# Fitting a helical minibinder to a site of oily patches and charges

How does a small protein cover a surface where greasy and charged side chains sit side by side? Burying hydrophobic groups pays, but stripping water from a charge is costly unless it finds a partner. That is the problem posed by our target, a vacuolar import and degradation protein from Hamiltosporidium, possibly a single domain of it.

Target sequence: MGMNYLSGIENGAFYEGEQMTPTGPFKIDMKVELIQLRQGFLCGVFRIYNLTKEHDLLITYFEGEIMGTYTNPFLPALTSEAEDDILHWNKFPEWELNYISEPESYDYEANNFLYIKIKERFLLPDPSIKNIPGASIEGLYYCRYSKQKDFFSGFYFYKNYTSNTSQHLKLQRTKKRTAEYYEFC

Starting binder, 70 residues: NEFLDSLSPEERREFEKEADALFAVFLRLAKEYAKEKGYSAGSKEVKEFYRKAYDQAEALAEARFLRRRQ

Backbone model:
């Protein structure tokens, strides 16, 4: 008997939480700008607080690939060098069963979890800025989203090709930030 | 344009809808930028960001569309 899980993730959804680093947690917010489940696509904005002394707030635009039956959930262009995704996804206890059974056949509608590989693409407000001392957008997030909890958890892998650090991310849905985060004329 | 000329009428309608959705995202980001920096809506800084947003949205929509054809 298959169950169809209702997803709370939607355009305009706002999440807040923290990401752990070796020097302690930092606050991070996530705004979903566009989600297209059938196309396996997600994009939005991270706001990263107090990551460096020079920048109280860093803002990045991100794109995500959602694992599913209609799209390849792993865009090669998100990583310029191939990396073994098995190592990263295996951090989720339930993942090994799903990975063995072919990722492109994953039925995201029938399962509680969406699996989302997220890549920060550029800094905001100026996308032409490529380098800020003490900050990098070269890593990848390997995330799962729980429909039942409306909650993201995942890992950011800094310098994915060496696997030398990972930083746990937790984000919880909040409704009060949607209007404040987005004001339009 | 070589990419656009390669599309059927139905594919072109789908591509344009995807590009418009992404453009709306980048336009919202540009308006937030203008507000945070105190730029007027007609300033050169805002106009340049809007142009970048449009180019980015169209390029991204093209890449996603081509990927699905694979």
């Amino acid at each position: 008997m298959g169950m169809n899980y209702l997803s709370g993730i939607e355009n305009g959804a706002f999440y807040e939480g923290e990401q752990m680093t070796p020097t302690g947690p930092f606050k991070i917010d996530m705004k979903v700008e566009l989600i297209q489940l059938r196309q396996g696509f997600l994009c939005g904005v991270f706001r990263i607080y107090n990551l460096t002394k020079e920048h109280d707030l860093l803002i990045t635009y991100f794109e995500g690939e959602i694992m599913g039956t209609y799209t390849n959930p792993f865009l090669p262009a998100l990583t310029s060098e191939a990396e073994d995704d098995i190592l990263h996804w295996n951090k989720f206890p339930e993942w090994e069963l799903n990975y063995i059974s072919e990722p492109e056949s994953y039925d995201y509608e029938a399962n509680n979890f969406l699996y989302i590989k997220i890549k920060e693409r550029f800094l905001l407000p100026d996308p032409s800025i490529k380098n800020i001392p003490g900050a990098s957008i070269e890593g990848l997030y390997y995330c799962r989203y729980s429909k039942q909890k409306d909650f993201f958890s995942g890992f950011y892998f800094y310098k994915n090709y060496t696997s030398n650090t990972s930083q746990h991310l937790k984000l919880q849905r909040t409704k009060k930030r949607t209007a404040e985060y987005y004001e339009f004329c | 344009n070589e990419f656009l000329d390669s599309l059927s009428p139905e594919e072109r309608r789908e591509f344009e809808k995807e590009a418009d959705a992404l453009f709306a995202v980048f336009l919202r980001l540009a308006k937030e930028y203008a507000k945070e920096k105190g730029y007027s809506a007609g300033s050169k800084e805002v106009k340049e960001f809007y142009r970048k947003a449009y180019d980015q949205a169209e390029a991204l929509a093209e890449a996603r569309f081509l990927r699905r054809r694979q």

All structures and binding effects here are computed, not measured, and may be mistaken. Each round alters the parent sequence, meaning the best design so far. Changes always name binder residues.

## Helices 2 and 3 across the site

Round 1. Say we make Ala19→Leu/Arg67→Lys. Ala19 has no steady contact, and Arg67 forms a salt bridge with target Glu65. Predicted gain, loss, or no real change?

Result: No real change in predicted binding, so the parent stays. The binder shifts, Lys67 rests on target Phe74 instead, and Leu19 finds no partner. That bridge may be dispensable in this pose.

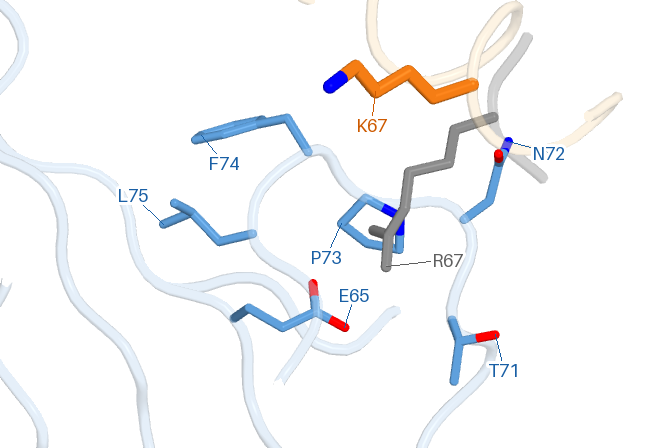
Arg67→Lys near target Glu65 and Phe74, with the old side chain gray, the new one orange and target residues blue. Only one of the repeated predictions is pictured each time, with dashes for its possible hydrogen bonds; some don't hold up in repeat predictions, and the text doesn't count them.

Round 2. Leu22 lies against target Phe41, and Tyr33 against target Pro125. How would you characterise the outcome of Leu22→Phe/Tyr33→Trp?

Result: Impaired predicted binding. Both larger side chains keep the same partners, so the contacts leave this loss unexplained.

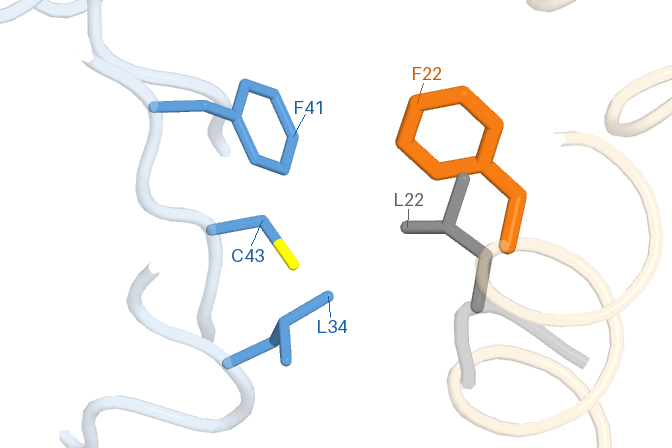
Leu22→Phe beside target Leu34, Phe41 and Cys43.

Round 3. Is Leu29→Arg/Glu36→Leu/Phe49→Tyr/Arg64→Tyr a downgrade? Leu29 touches target Val45 and Leu124, and Phe49 covers target Leu124, Pro125 and Pro127. Arg64 meets target Gln36 and Phe41, while Glu36 is free.

Result: Yes, a large predicted downgrade, with no reliable binding pose. Forcing arginine's charge into a hydrophobic patch is one plausible cause.

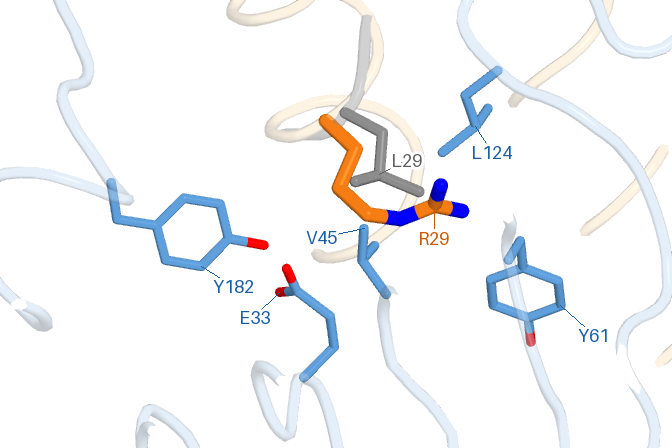
Leu29→Arg, laid onto the earlier pose, near target Val45, Tyr61 and Leu124.

Round 4. Neither Glu36 nor Ala63 steadily touches the target. Claim: Glu36→Asp/Ala63→Arg binds better. Agree or disagree?

Result: Agree, it is predicted to bind better and becomes the parent. In a shifted pose, Asp36 grazes target Pro125 and Arg63 pairs with target Glu63. That salt bridge may outweigh repulsion from nearby target Arg121.

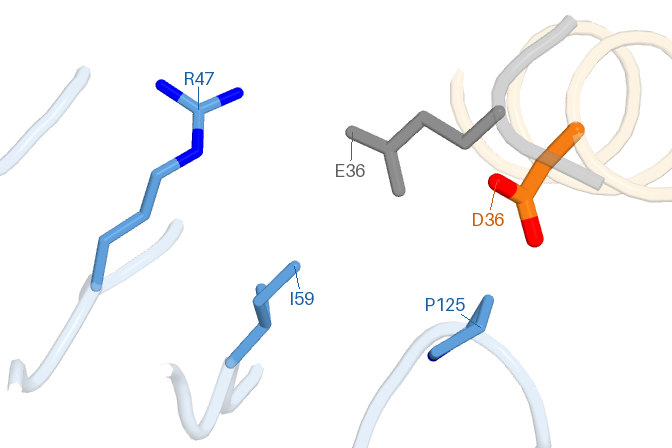
Glu36→Asp near target Arg47, Ile59 and Pro125.

## The middle of helix 2

Round 5. Suppose we make Val25→Ile/Phe26→Glu/Gln56→Arg. Val25 contacts target Glu33, Leu34 and Cys43; Phe26 sits against target Tyr61 and Phe122; Gln56 brushes target Phe122 and Pro127. Gain, loss, or neither?

Result: A large predicted loss, and no trustworthy pose. An acid is probably a poor substitute for a ring nestled among aromatics.

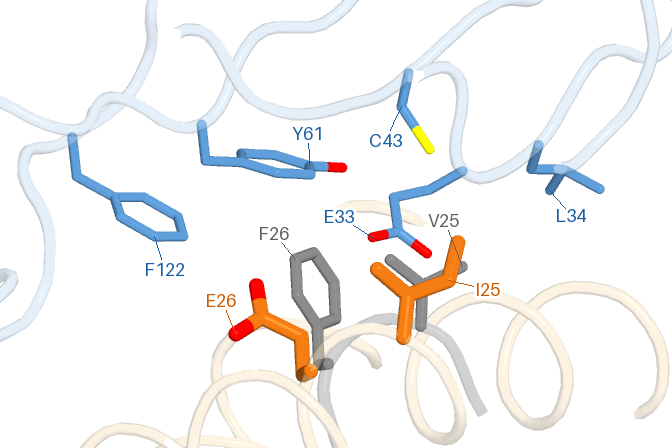
Val25→Ile/Phe26→Glu with target Leu34, Tyr61 and Phe122.

Round 6. What does Val25→Thr/Phe26→Val/Glu32→Asp do to binding? Val25 and Phe26 have those same partners, and Glu32 has none.

Result: Predicted binding is badly impaired, again without a dependable pose. Valine may be too short to replace the ring, and all three newcomers favor helices less.

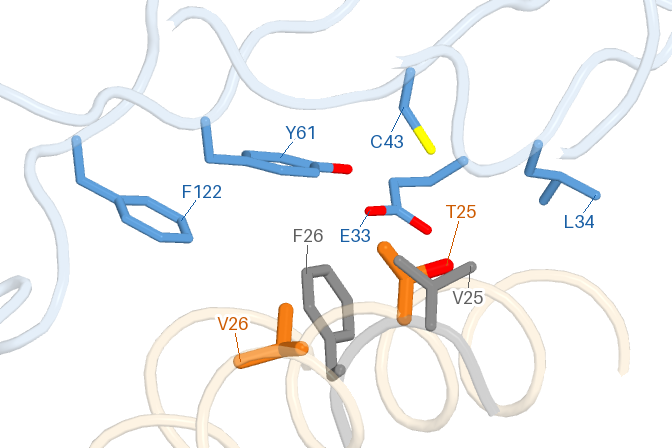
Val25→Thr/Phe26→Val with target Leu34, Tyr61 and Phe122.

## The charged rim and its hydrophobic neighbors

Round 7. Should Arg28→Val/Asp36→Asn/Arg67→Glu/Arg68→Tyr count as a downgrade? Arg28 pairs with target Glu33, and Arg67 meets target Phe74 and the Leu75 backbone. Asp36 and Arg68 skim target Pro125 and Tyr70, respectively.

Result: Yes, a steep predicted downgrade, with no credible pose. Removing so much positive charge likely hurts near the target's glutamates.

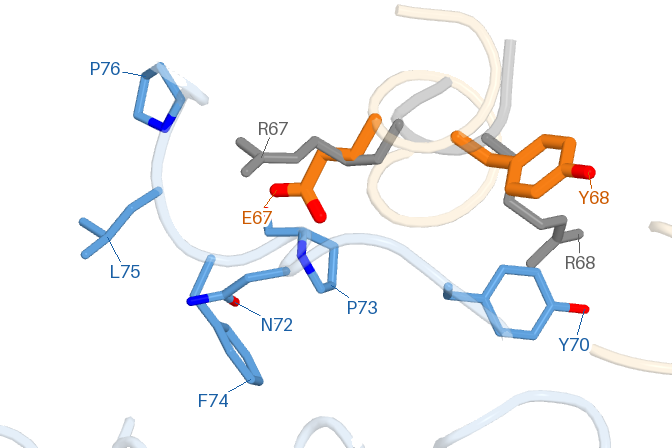
Arg67→Glu/Arg68→Tyr, laid onto the earlier pose, near target Tyr70, Phe74 and Leu75.

Round 8. Leu22 touches target Phe41, Tyr33 touches target Pro125 and Asp126, Arg67 lies by target Phe74, and Glu32 is free. Is Leu22→Phe/Glu32→Lys/Tyr33→Met/Arg67→Lys a better binder?

Result: Yes, it is predicted to be better, and we carry it forward. Phe22 adds target Leu34, Met33 reaches target Leu124, and Lys67 bridges to target Glu65. Lys32 stays free. Since Phe22 also appeared in round 2, flexible methionine may fit where tryptophan did not, though no change is isolated.

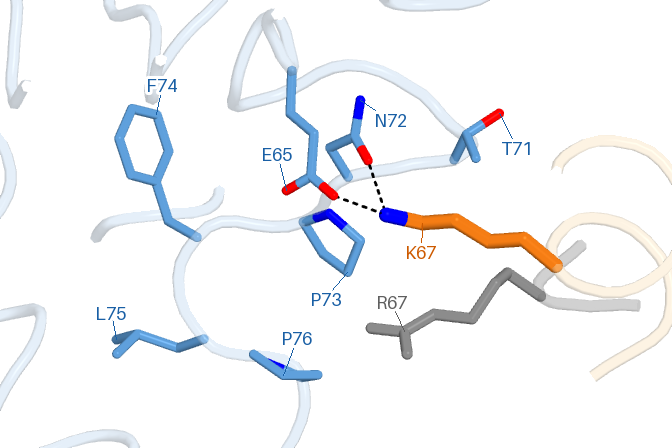
Arg67→Lys near target Glu65, Thr71 and Asn72.

Round 9. Say we try Phe22→Leu/Phe26→Leu/Arg28→Pro/Lys32→Glu. Phe22 covers target Leu34 and Phe41, Phe26 meets target Tyr61 and Phe122, Arg28 binds target Glu33, and Lys32 is free. Gain, loss, or no real change?

Result: A heavy predicted loss, with no convincing pose. Proline probably disrupts helix 2, and both rings are gone too.

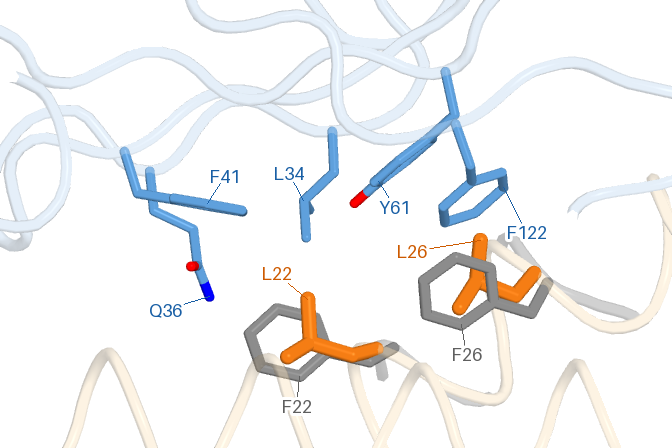
Phe22→Leu/Phe26→Leu with target Leu34, Phe41, Tyr61 and Phe122.

Round 10. How does Lys32→Asp/Met33→Ile/Arg63→Lys fare? Lys32 has no partner, Met33 lies on target Leu124 and Pro125, and Arg63 pairs with target Glu63.

Result: Predicted binding is impaired. Asp32 is free and Ile33 keeps methionine's partners, but Lys63 loses the bridge. Arginine's reach and broad charged tip may matter there.

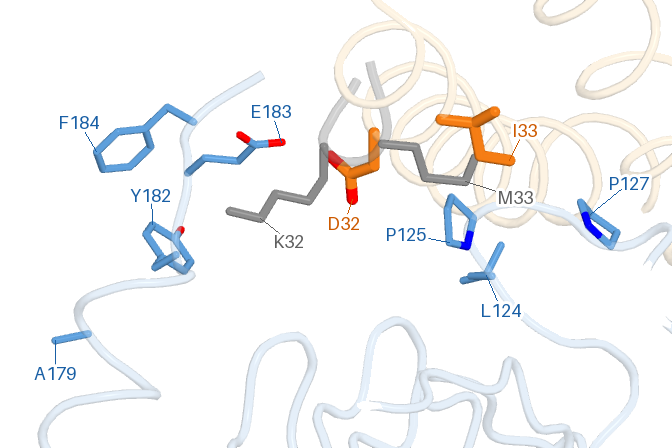
Met33→Ile/Lys32→Asp near target Leu124, Pro125 and Tyr182.

Round 11. Is Lys35→His/Lys37→Leu/Arg64→Tyr/Lys67→Leu a step down? Lys35 and Lys37 are free. Arg64 touches target Phe41 and hydrogen-bonds to the target's Gln39 backbone, while Lys67 meets target Glu65, Thr71 and Asn72.

Result: Yes, a predicted downgrade. Leu37 gains target Pro125, but Tyr64 and Leu67 retain only packing. The lost polar bonds probably cost more than the added grease repays.

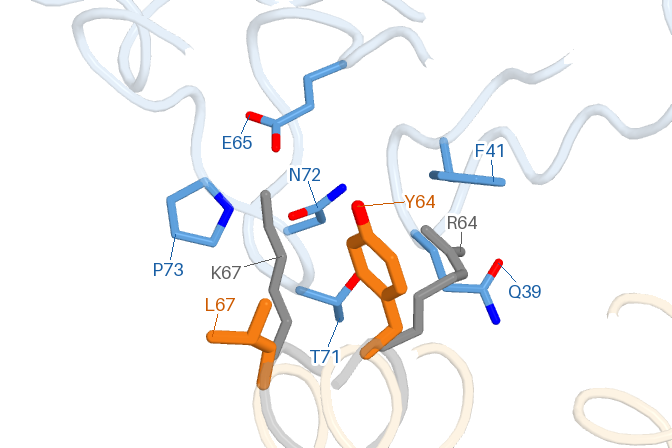
Arg64→Tyr/Lys67→Leu, with the old binder laid onto the new pose, near target Gln39, Phe41 and Glu65.

## Around the target's Leu124 loop

Round 12. Leu29 touches target Leu124, while Lys32 and Lys52 lack steady partners. Claim: Leu29→Ile/Lys32→Asp/Lys52→Met binds better. Agree or disagree?

Result: Agree, predicted binding improves, giving a new parent. The binder shifts, and Ile29 adds target Glu33, Val45 and Tyr61. Met52 reaches target Pro127, while Asp32 and Asp36 pair with target Lys31 and Arg47, respectively. Asp32 found no partner in round 10, so its value likely depends on the pose.

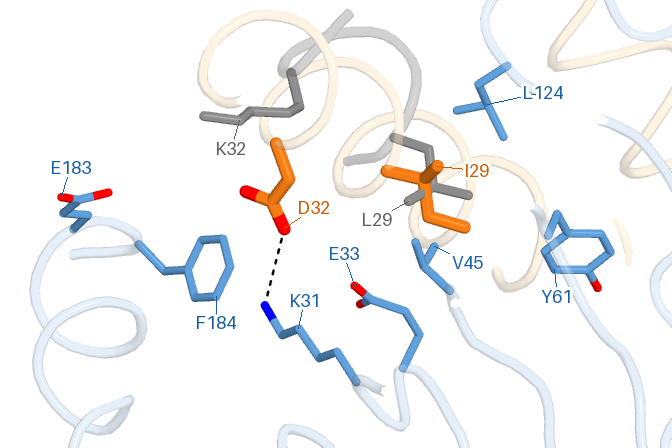
Leu29→Ile/Lys32→Asp with target Lys31, Val45, Tyr61 and Leu124.

Round 13. Suppose we introduce Asp32→Lys/Met33→Leu/Lys67→Phe. Asp32 pairs with target Lys31, Met33 spans target Ile59, Leu124 and Pro125, and Lys67 meets target Asn72 and Phe74. Gain, loss, or neither?

Result: A predicted loss. The pose moves, Lys32 nears target Arg47, Leu33 loses target Ile59, and Phe67 rests on target Pro73. Swapping attraction for repulsion plausibly contributes.

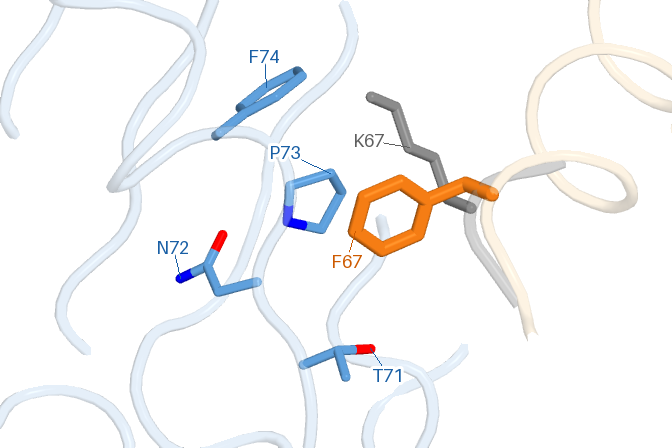
Lys67→Phe near target Asn72, Pro73 and Phe74.

## Helix 3 and the aromatic patches

Round 14. What is the outcome of Val25→Ala/Leu60→Lys/Lys67→Glu? Val25 touches target Glu33, Leu60 touches target Phe41, and Lys67 meets target Asn72 and Phe74.

Result: Severely impaired predicted binding. Ala25 keeps its partner, and Glu67 only grazes target Phe74. Lys60 leaves target Phe41 to pair with target Glu63, close to target Arg121. A new salt bridge apparently cannot offset the lost packing.

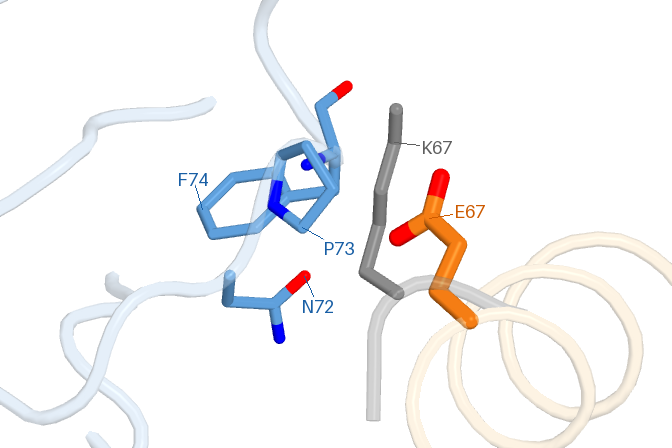
Lys67→Glu near target Asn72, Pro73 and Phe74.

Round 15. Would Val25→Ile/Gln56→Phe/Ala59→Asp be a downgrade? Val25 rests on target Glu33, Gln56 rests on target Phe122, and Ala59 is free.

Result: No, a predicted upgrade, and it becomes the parent. Ile25 adds target Leu34, Phe56 covers target Phe122 and Pro127, and Asp59 stays free. Fuller hydrophobic packing is the likely reason, and it suggests Ile25 was not the main trouble in round 5.

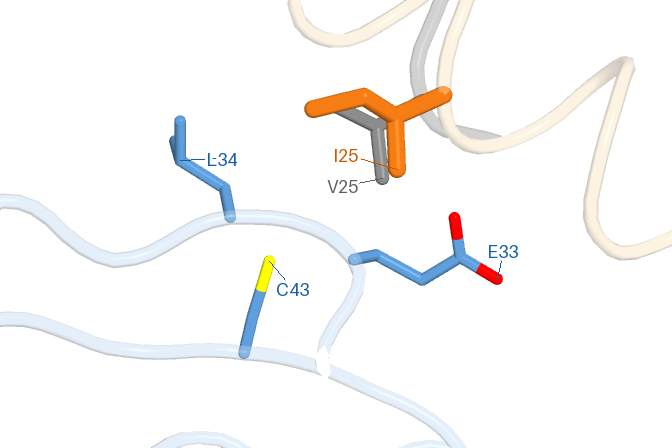
Val25→Ile beside target Glu33, Leu34 and Cys43.

Round 16. Phe26 contacts target Tyr61 and Phe122, Phe56 contacts target Phe122 and Pro127, and Arg63 pairs with target Glu63. Does Phe26→His/Phe56→Tyr/Arg63→His bind better?

Result: No, it is predicted to bind far worse. Tyr56 keeps its partners, but His26 loses target Phe122 and His63 loses the bridge. Histidine is probably too small and polar for the first job and too weakly charged for the second.

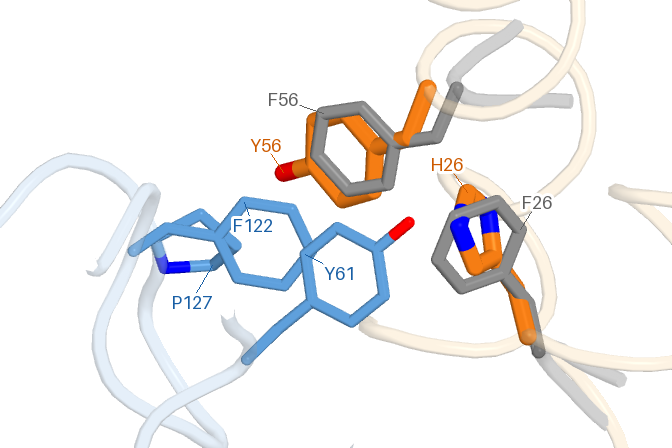
Phe56→Tyr/Phe26→His with target Tyr61, Phe122 and Pro127.

Round 17. Say we make Tyr39→Ala/Arg63→Asn/Lys67→Gln. Tyr39, in a binder loop, lies on target Pro125. Arg63 and Lys67 pair with target Glu63 and Glu65, respectively. Gain, loss, or no real change?

Result: A large predicted loss. The binder shifts, Ala39 only skims target Leu57 and Ile59, and both bridges vanish. Neutral amides seem poor partners for these glutamates.

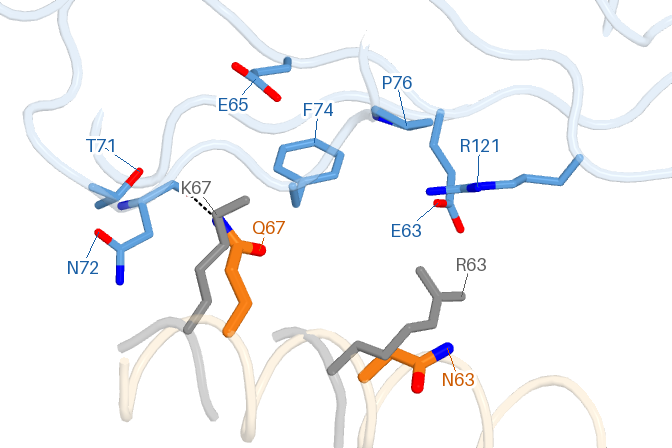
Lys67→Gln/Arg63→Asn near target Glu63, Glu65 and Arg121.

## The whole interface

The best design comes from round 15 and also carries the changes from rounds 4, 8 and 12. It is predicted to bind far better than the start, with a confidently modelled interface.

Final binder: NEFLDSLSPEERREFEKEADAFFAIFLRIAKDMAKDKGYSAGSKEVKEFYRMAYDFAEDLAERRFLKRRQ

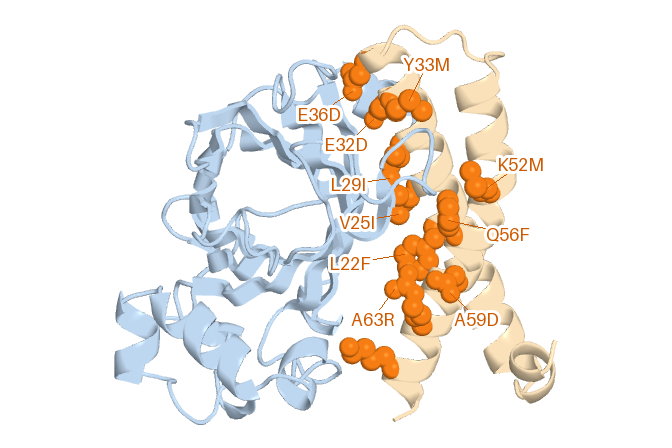
The final complex, target pale blue and binder pale orange, with side chains that differ from the start as orange spheres.

What does this target want? Changes always came in groups, so single-position preferences are inferences. The predictions favor a hydrophobic center, with binder Phe26 against target Tyr61 and Phe122. Binder Phe22 and Ile25 cover target Leu34, Ile29 reaches target Val45, and Leu60 sits on target Phe41. Binder Met33, Phe49, Met52 and Phe56 line the target's stretch from Phe122 to Pro127.

Around that center, they favor matched charges: binder Arg28, Arg63 and Lys67 facing target Glu33, Glu63 and Glu65, and binder Asp32 and Asp36 facing target Lys31 and Arg47. Binder Arg64 adds a hydrogen bond to target Gln36.

They disfavor smaller or more polar replacements for binder Phe26, charges at binder positions 29 and 60, proline within helix 2, and giving up Arg63 or the positive charge at binder position 67.